# Side-chain substitutions in a nanobody against a CinA C-terminal domain-containing protein

The target, a CinA C-terminal domain-containing protein from Pseudomonadota: MPAKRPLNQVELLLQCCRELGIKLRTAESCTAGAVAARLASVSGASDVLDRGWITYSNQAKTDELDVPEALLLAHGAVSETVVRAMAEGAAKQQKNTCCIAISGIAGPNGGTDDKPVGTVWMAVCFSDVKVLRSKKFLFQGSRDAIQIQAVDMAVNFLLEIIQT

The starting nanobody, numbered sequentially along its chain: QVQLVESGGGLVQAGGSLRLSCAASGSITNILVSGWYRQAPGKERELVAAITIDGSGTYADSVKGRFTISRDNAKNTVYLQMNSLKPEDTAVYYCNFVLIEIYGLRRRLHQYWGKGTPVTVSS

The two are predicted to dock like this:
Amino acid sequence: MPAKRPLNQVELLLQCCRELGIKLRTAESCTAGAVAARLASVSGASDVLDRGWITYSNQAKTDELDVPEALLLAHGAVSETVVRAMAEGAAKQQKNTCCIAISGIAGPNGGTDDKPVGTVWMAVCFSDVKVLRSKKFLFQGSRDAIQIQAVDMAVNFLLEIIQT
Amino acid sequence: QVQLVESGGGLVQAGGSLRLSCAASGSITNILVSGWYRQAPGKERELVAAITIDGSGTYADSVKGRFTISRDNAKNTVYLQMNSLKPEDTAVYYCNFVLIEIYGLRRRLHQYWGKGTPVTVSS
Repeated sequence: MPAKRPLNQVELLLQCCRELGIKLRTAESCTAGAVAARLASVSGASDVLDRGWITYSNQAKTDELDVPEALLLAHGAVSETVVRAMAEGAAKQQKNTCCIAISGIAGPNGGTDDKPVGTVWMAVCFSDVKVLRSKKFLFQGSRDAIQIQAVDMAVNFLLEIIQT
Repeated sequence: QVQLVESGGGLVQAGGSLRLSCAASGSITNILVSGWYRQAPGKERELVAAITIDGSGTYADSVKGRFTISRDNAKNTVYLQMNSLKPEDTAVYYCNFVLIEIYGLRRRLHQYWGKGTPVTVSS
């Protein structure tokens, strides 16, 4: 066969998931469903993308993903502890399922000295919480720019975890 | 298993103080956070205060400055000192522990709840 054009990162992610029998879930706060939308924009995404939650409020994180309210009060929504709880809540013990959770400050308001605008935590959890990884990012620019960078990085973070 | 027992509730006049205690027993490992919630008749349960394992306390706006959460790690006990009590503080108070439980290669967040201790603040 002649060489095909290189796959973009979303196409590669979906192909890797298909080959490994992995379903994807998203739990999104500041990106408001844009990660799920990015995944769904590729033909055949329905083989891989199972579901997502938009948990924009703290109450939604508790109600939908079982994030304990005490964690939200003690650490805030934009924290390693909370984003890990979001990812575990989204996994819900489902086999062969990889979940990414995202919580951050897109701005222009809402930043603090220790969590400036652009601070975004992500966590990836495999089924039954056997694998859990989290990272903090600091993105630059306008609200739109921060959200776009977060979506791009979410895809890259998933791909990094799944290829290991 | 973990069991939580609250104590220290009762009847008090407005402006008074009470100290609630929550003693945890059983196999207590990997505590992430402990908290106090309250539920007034006909209302939803609400979080009042939370404390991390290293002792950092955080409060709901309605009680900030009046209530203090603390812990004794040696006794696995969490306390709620309630000062300047108001009739609006009348509720059943529940303590909560959030733990990571490990089952072989699996880990899960698990919440444990006490049975509650009633507090009545009369005007």

All structures and binding outcomes described here were computed, not measured.

## CDR3 and CDR2 against the target's helices

The first variant was L109F, in CDR3, where the leucine had packed against the target's helical residue A85. As far as predicted binding went, L109F was severely detrimental, and the starting sequence remained the working design. No reliable pose emerged, so there were no new contacts to inspect. A rigid aromatic ring may have been too bulky for the space.

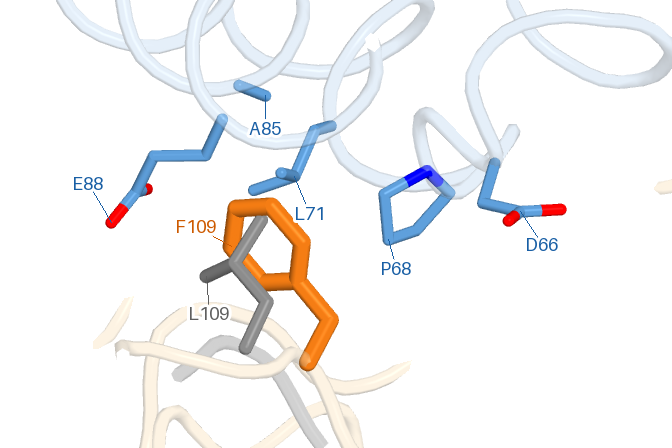
L109F near target D66, P68, L71, A85 and E88, with the old side chain in gray, the new one in orange and target residues in blue. These views use one predicted model apiece and draw its polar contacts as dashes; the text counts only contacts that most of the models share.

T58N changed a CDR2 threonine that lay against target L73. Under this variant, the modelled interaction was favoured, and it became the working design. The asparagine kept the L73 contact and also reached target A74, while the nanobody's framework L47 gained packing on target A70. The longer, uncharged side chain probably covered this stretch of helix better.

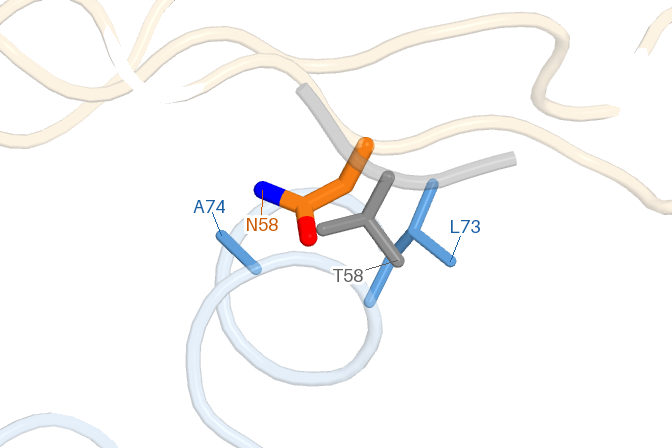
T58N beside target L73 and A74.

N58D/N96V replaced that asparagine, then resting on target L73 and A74, together with a CDR3 asparagine that only grazed target A70. Predicted affinity fell far below that of the working design, and the pair was dropped. The nanobody adopted a different pose, with D58 forming a salt bridge to target R84 and V96 just brushing target V129. The new charge may have encouraged this rearrangement, but the two substitutions could not be judged separately.

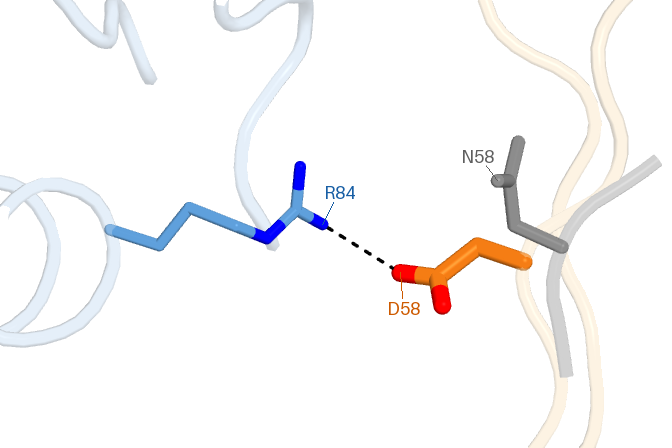
N58D with target R84, the previous binder superposed on the new pose.

I102V/L109P altered two CDR3 residues: I102 had no consistent contact, whereas L109 now packed on target P68 and A85. For this pair, computed binding was lower, and neither substitution was kept. V102 likewise found no steady partner, and proline held P68 but not A85. The nanobody's R106 gained a salt bridge to target E88 and packing on S127, while R107 lost its bridge to E88 and L47 left target A70. Proline's short reach and constrained backbone made it the likelier cause, although it was not tested alone.

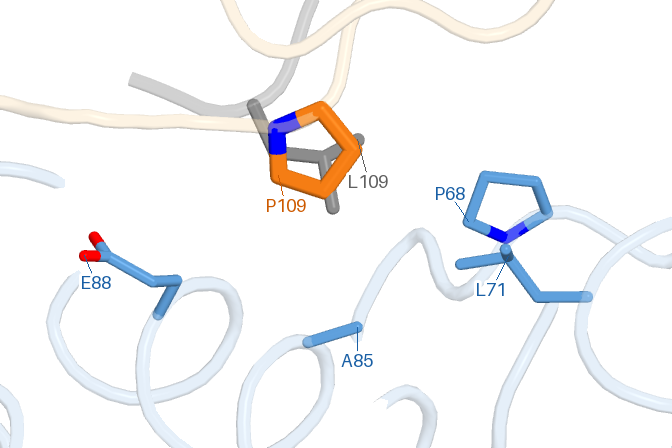
L109P among target P68, L71, A85 and E88.

## CDR1 and CDR2 around target A70 to H75

V33A shortened a CDR1 valine that packed on target A70 and L71. In terms of predicted binding, it was highly beneficial and was carried into the working design. The alanine itself only skimmed target A70, L71, A74 and H75, and the gains came elsewhere. The nanobody's L32 made a backbone hydrogen bond to target H75, and its A50 and T52 both packed on target A74, although L47 lost A70 and N58 lost its packing on A74. My reading is that the branched valine had held the loops slightly off the helix, and removing two methyl groups let them settle.

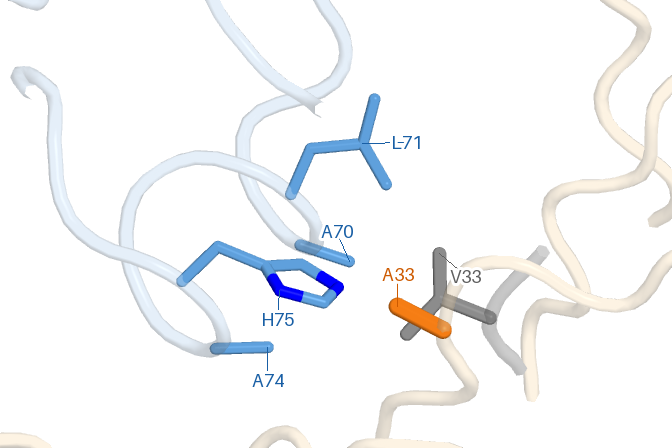
V33A facing target A70, L71, A74 and H75.

I51Y replaced a CDR2 isoleucine that made only glancing contact with target A74. The modelled interaction was strongly disfavoured, so I51 stayed. The tyrosine had no steady target contact, and over in CDR3, R107 lost both its salt bridge to target E88 and its packing on L132. Direct contacts did not explain so large an effect. This position usually points into a nanobody's core, where a tyrosine could disturb the support for the loops.

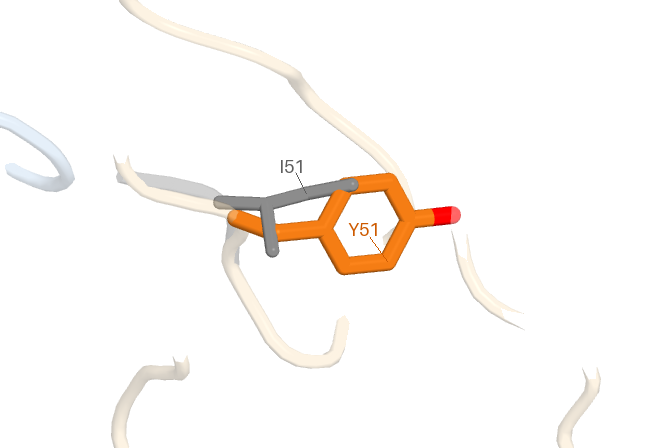
I51Y, with no target residue near enough to be drawn.

## CDR3 along target E88, Q93 and K130

R108F exchanged a CDR3 arginine that packed on Q93, in a target loop. Predicted affinity was about the same as for the working design, which kept its arginine. The phenylalanine packed on Q93 too, suggesting that in this background the contact needed side-chain surface more than positive charge.

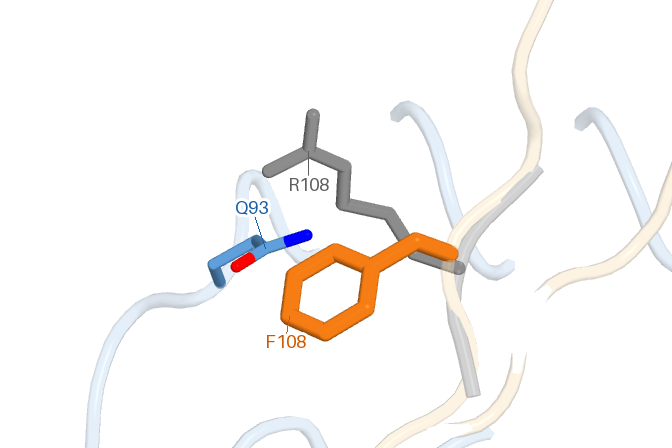
R108F beside target Q93.

L109N put a polar amide in place of the CDR3 leucine lying on target P68 and A85. Computed binding was lower, and the substitution was discarded. Asparagine only brushed target P68, L71, A85 and E88, and the nanobody's R107 again lost its contacts with E88 and L132. A shorter, polar group was probably a poor match for the nonpolar surface of a proline and an alanine.

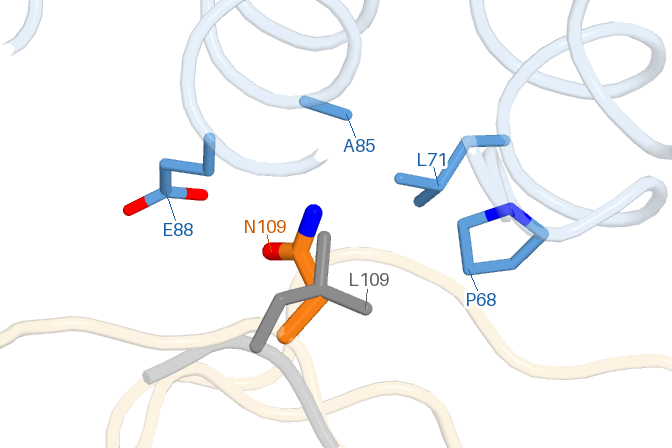
L109N among target P68, L71, A85 and E88.

L105G/L109I changed the same leucine along with another in CDR3, which packed on the target's strand residue K130. For predicted binding, the pair was beneficial, and both substitutions entered the working design. G105 hardly touched K130, while I109 kept P68 and A85 and added both packing and a backbone hydrogen bond to target E88. The nanobody's R108 gained a salt bridge to target D128, though R106 came close to the like charge of target K95. Isoleucine may have fitted the site better, or glycine may have freed the loop to reposition; no variant separated these possibilities.

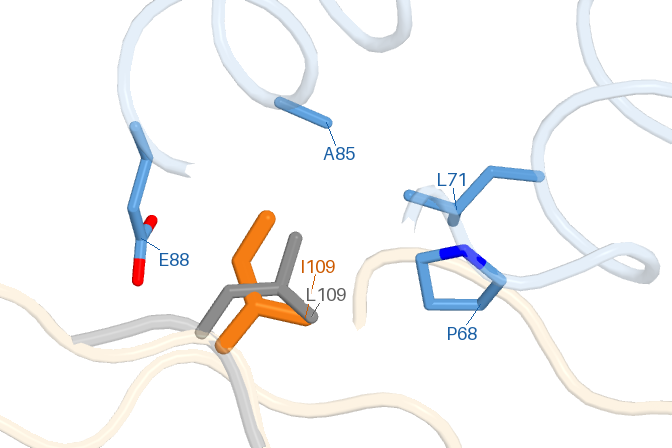
L109I among target P68, L71, A85 and E88.

## Nanobody positions 32 and 109 near target L71

L32Y enlarged a CDR1 leucine that packed on target L71 and T81 and hydrogen-bonded to H75 through the backbone. Under this variant, the predicted interaction was heavily disfavoured, and the leucine was retained. Yet tyrosine preserved all those contacts and added a hydrogen bond to target R84, while the nanobody's A33 gained packing on L71. The contacts did not account for the result, and the extra hydrogen bond was no guarantee of a better design.

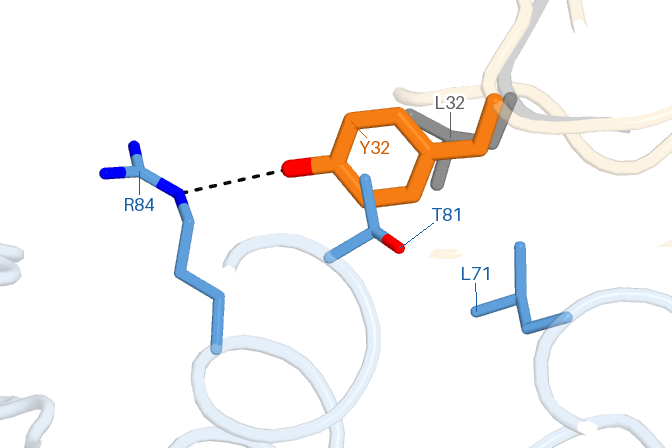
L32Y with target L71, T81 and R84.

L32A/N96K trimmed that leucine, with its contacts to target L71, T81 and H75, and put a lysine in CDR3 where asparagine had grazed target A70. Expected affinity was greatly diminished relative to the working design, and the pair was set aside. The complex could not be modelled with confidence. Lost packing at position 32, a long charged side chain at 96, or both could have been responsible.

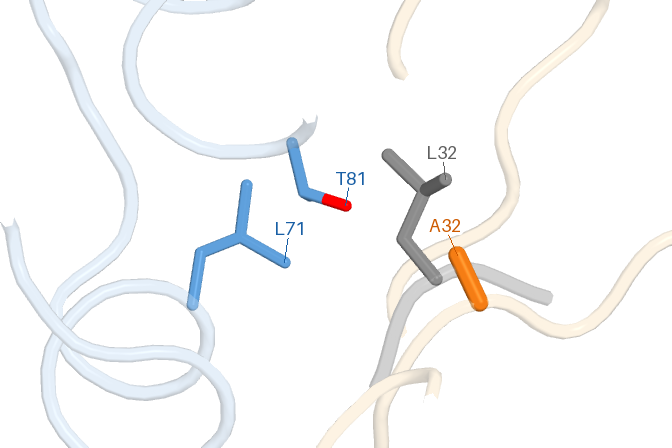
L32A near target L71 and T81, the variant superposed on the earlier design's pose.

I109R replaced the CDR3 isoleucine that packed on target P68, A85 and E88 and made a backbone hydrogen bond to E88. Computed binding was much lower, so isoleucine stayed. Locally the arginine looked attractive: it still packed on P68 and A85, formed a salt bridge with E88 and hydrogen-bonded to the backbone of target D66. The nanobody's N58 also gained packing on target A74, and R108 a hydrogen bond to Q93. However, L32 lost target H75 and T81, and framework Y37 lost its hydrogen bond to the backbone of target A70. Accommodating the long side chain seems to have loosened the rest of the interface.

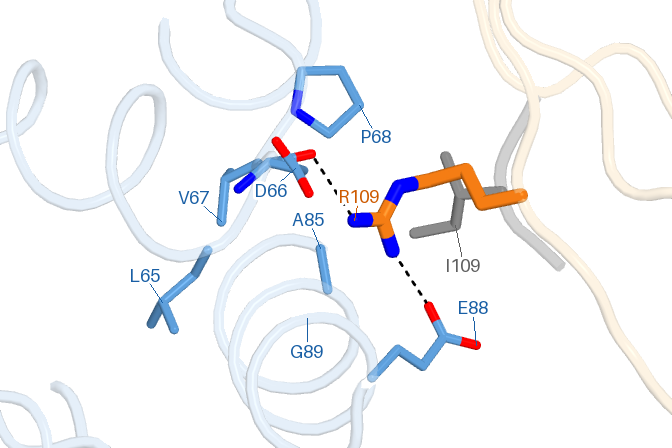
I109R surrounded by target L65, D66, V67, P68, A85, E88 and G89.

## The CDR2 edge and CDR3 around target L73, R84 and P68

Y59M changed a CDR2 tyrosine that only just reached target L73. As far as modelled binding went, it was roughly neutral and was not adopted. Methionine touched L73 just as lightly, consistent with a peripheral position that contributed little.

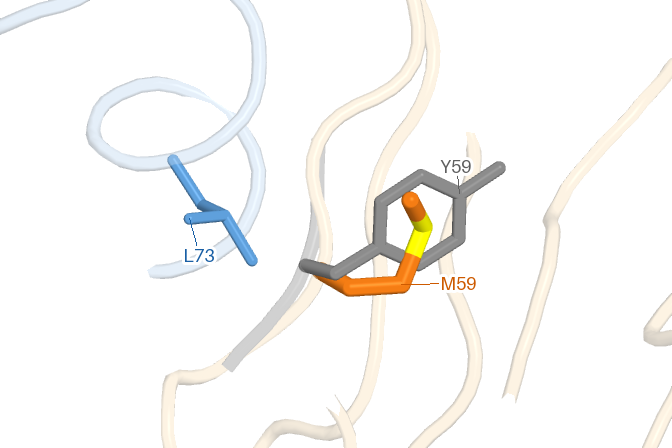
Y59M near target L73.

R107A removed a CDR3 arginine that sat close to the like charge of target R84. The predicted interaction was disfavoured, and R107 was kept. Alanine barely reached target E88. Elsewhere in the nanobody, L32 lost its packing on target T81, N58 lost a hydrogen bond it had by then formed to the backbone of target L73, and R108 lost its bridge to D128. Despite the apparent repulsion, the arginine may have helped position CDR3, perhaps through attraction to E88, its partner in earlier designs.

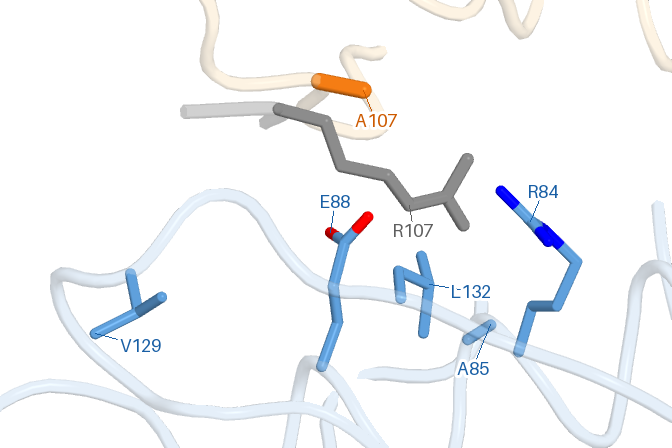
R107A with target R84, A85, E88, V129 and L132.

V98A shortened a CDR3 valine that packed on target P68 and L71. Predicted affinity dropped sharply from that of the working design, which kept the valine. Alanine held P68 but not L71, and the nanobody's Y37 and N58 lost their hydrogen bonds to the backbone of target A70 and L73, respectively. N58 did gain packing on target A74, and R106 moved away from target K95. The same truncation that had helped at position 33 probably left a gap here, in a hydrophobic contact that steadied the surrounding interface.

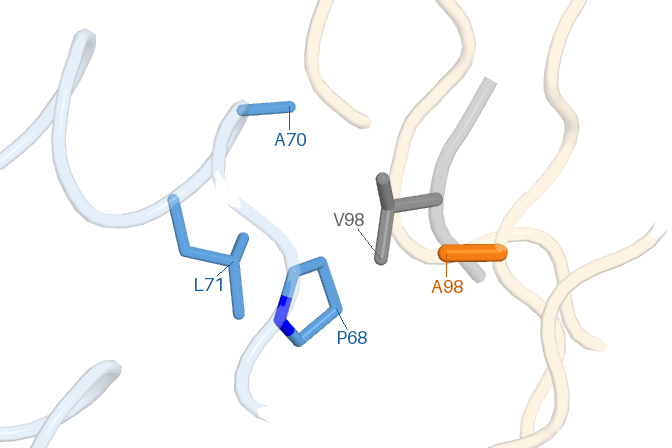
V98A facing target P68, A70 and L71.

Y59V/I109W combined a substitution in CDR2, where tyrosine skimmed target L73, with one in CDR3, where isoleucine engaged target P68, A85 and E88. For this pair, computed binding was lower, and the working design stood. V59 still only skimmed L73, while W109 packed on target D66 and P68 but gave up A85 and E88. The nanobody's N58 lost a hydrogen bond to the backbone of target A74, and R108 its bridge to D128. Given the earlier results with Y59M and L109F, the bulky ring was the more plausible cause, though it was not isolated.

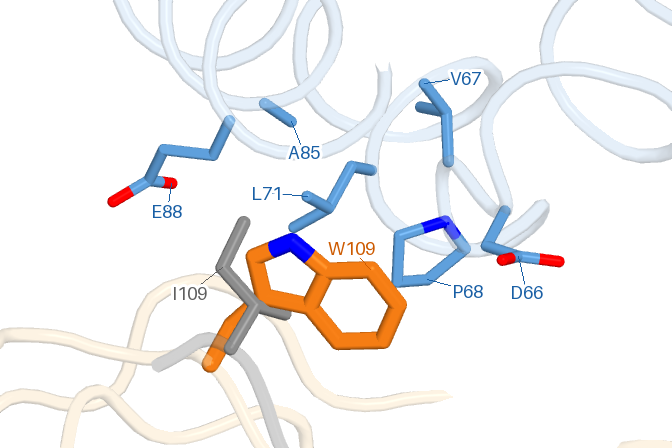
I109W among target D66, V67, P68, L71, A85 and E88.

## The interface as a whole

The best design carried V33A/T58N/L105G/L109I. It was predicted to bind far better than the starting nanobody, and its interface was modelled with confidence.

Its sequence: QVQLVESGGGLVQAGGSLRLSCAASGSITNILASGWYRQAPGKERELVAAITIDGSGNYADSVKGRFTISRDNAKNTVYLQMNSLKPEDTAVYYCNFVLIEIYGGRRRIHQYWGKGTPVTVSS

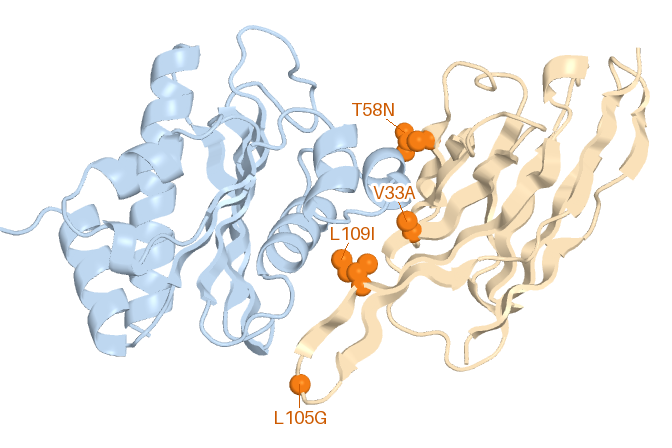
The final complex, with the target in pale blue, the nanobody in pale orange and the side chains that differ from the start as orange spheres.

The predictions favoured close, largely nonpolar packing on the target's P68 to H75 segment and the neighbouring helix from T81 to E88. On the nanobody, that meant leucine at 32 against target L71 and T81, valine at 98 against P68 and L71, and a medium-sized aliphatic residue at 109 against P68 and A85, with isoleucine doing best in combination with G105. A small side chain at 33 appeared to let A50 and T52 close on target A74. Framework L47 covered target E69 and L73, while Y37 and an uncharged asparagine at 58 hydrogen-bonded to the target's backbone.

In CDR3, the nanobody's R106 and R108 paired with target D128, and R107 was worth keeping despite its proximity to target R84. Positions 59 and 108 each tolerated a substitution, the latter before its salt bridge had formed. The predictions argued against tyrosine at 32 or 51, truncation at 98 or 107, and aromatic, polar or charged residues at 109. Proline at 109, aspartate at 58, alanine at 32 and changes at 96 also fared poorly, but only in paired substitutions. Overall, the models favoured side chains sized to keep the whole interface seated over those that merely added a local hydrogen bond or salt bridge.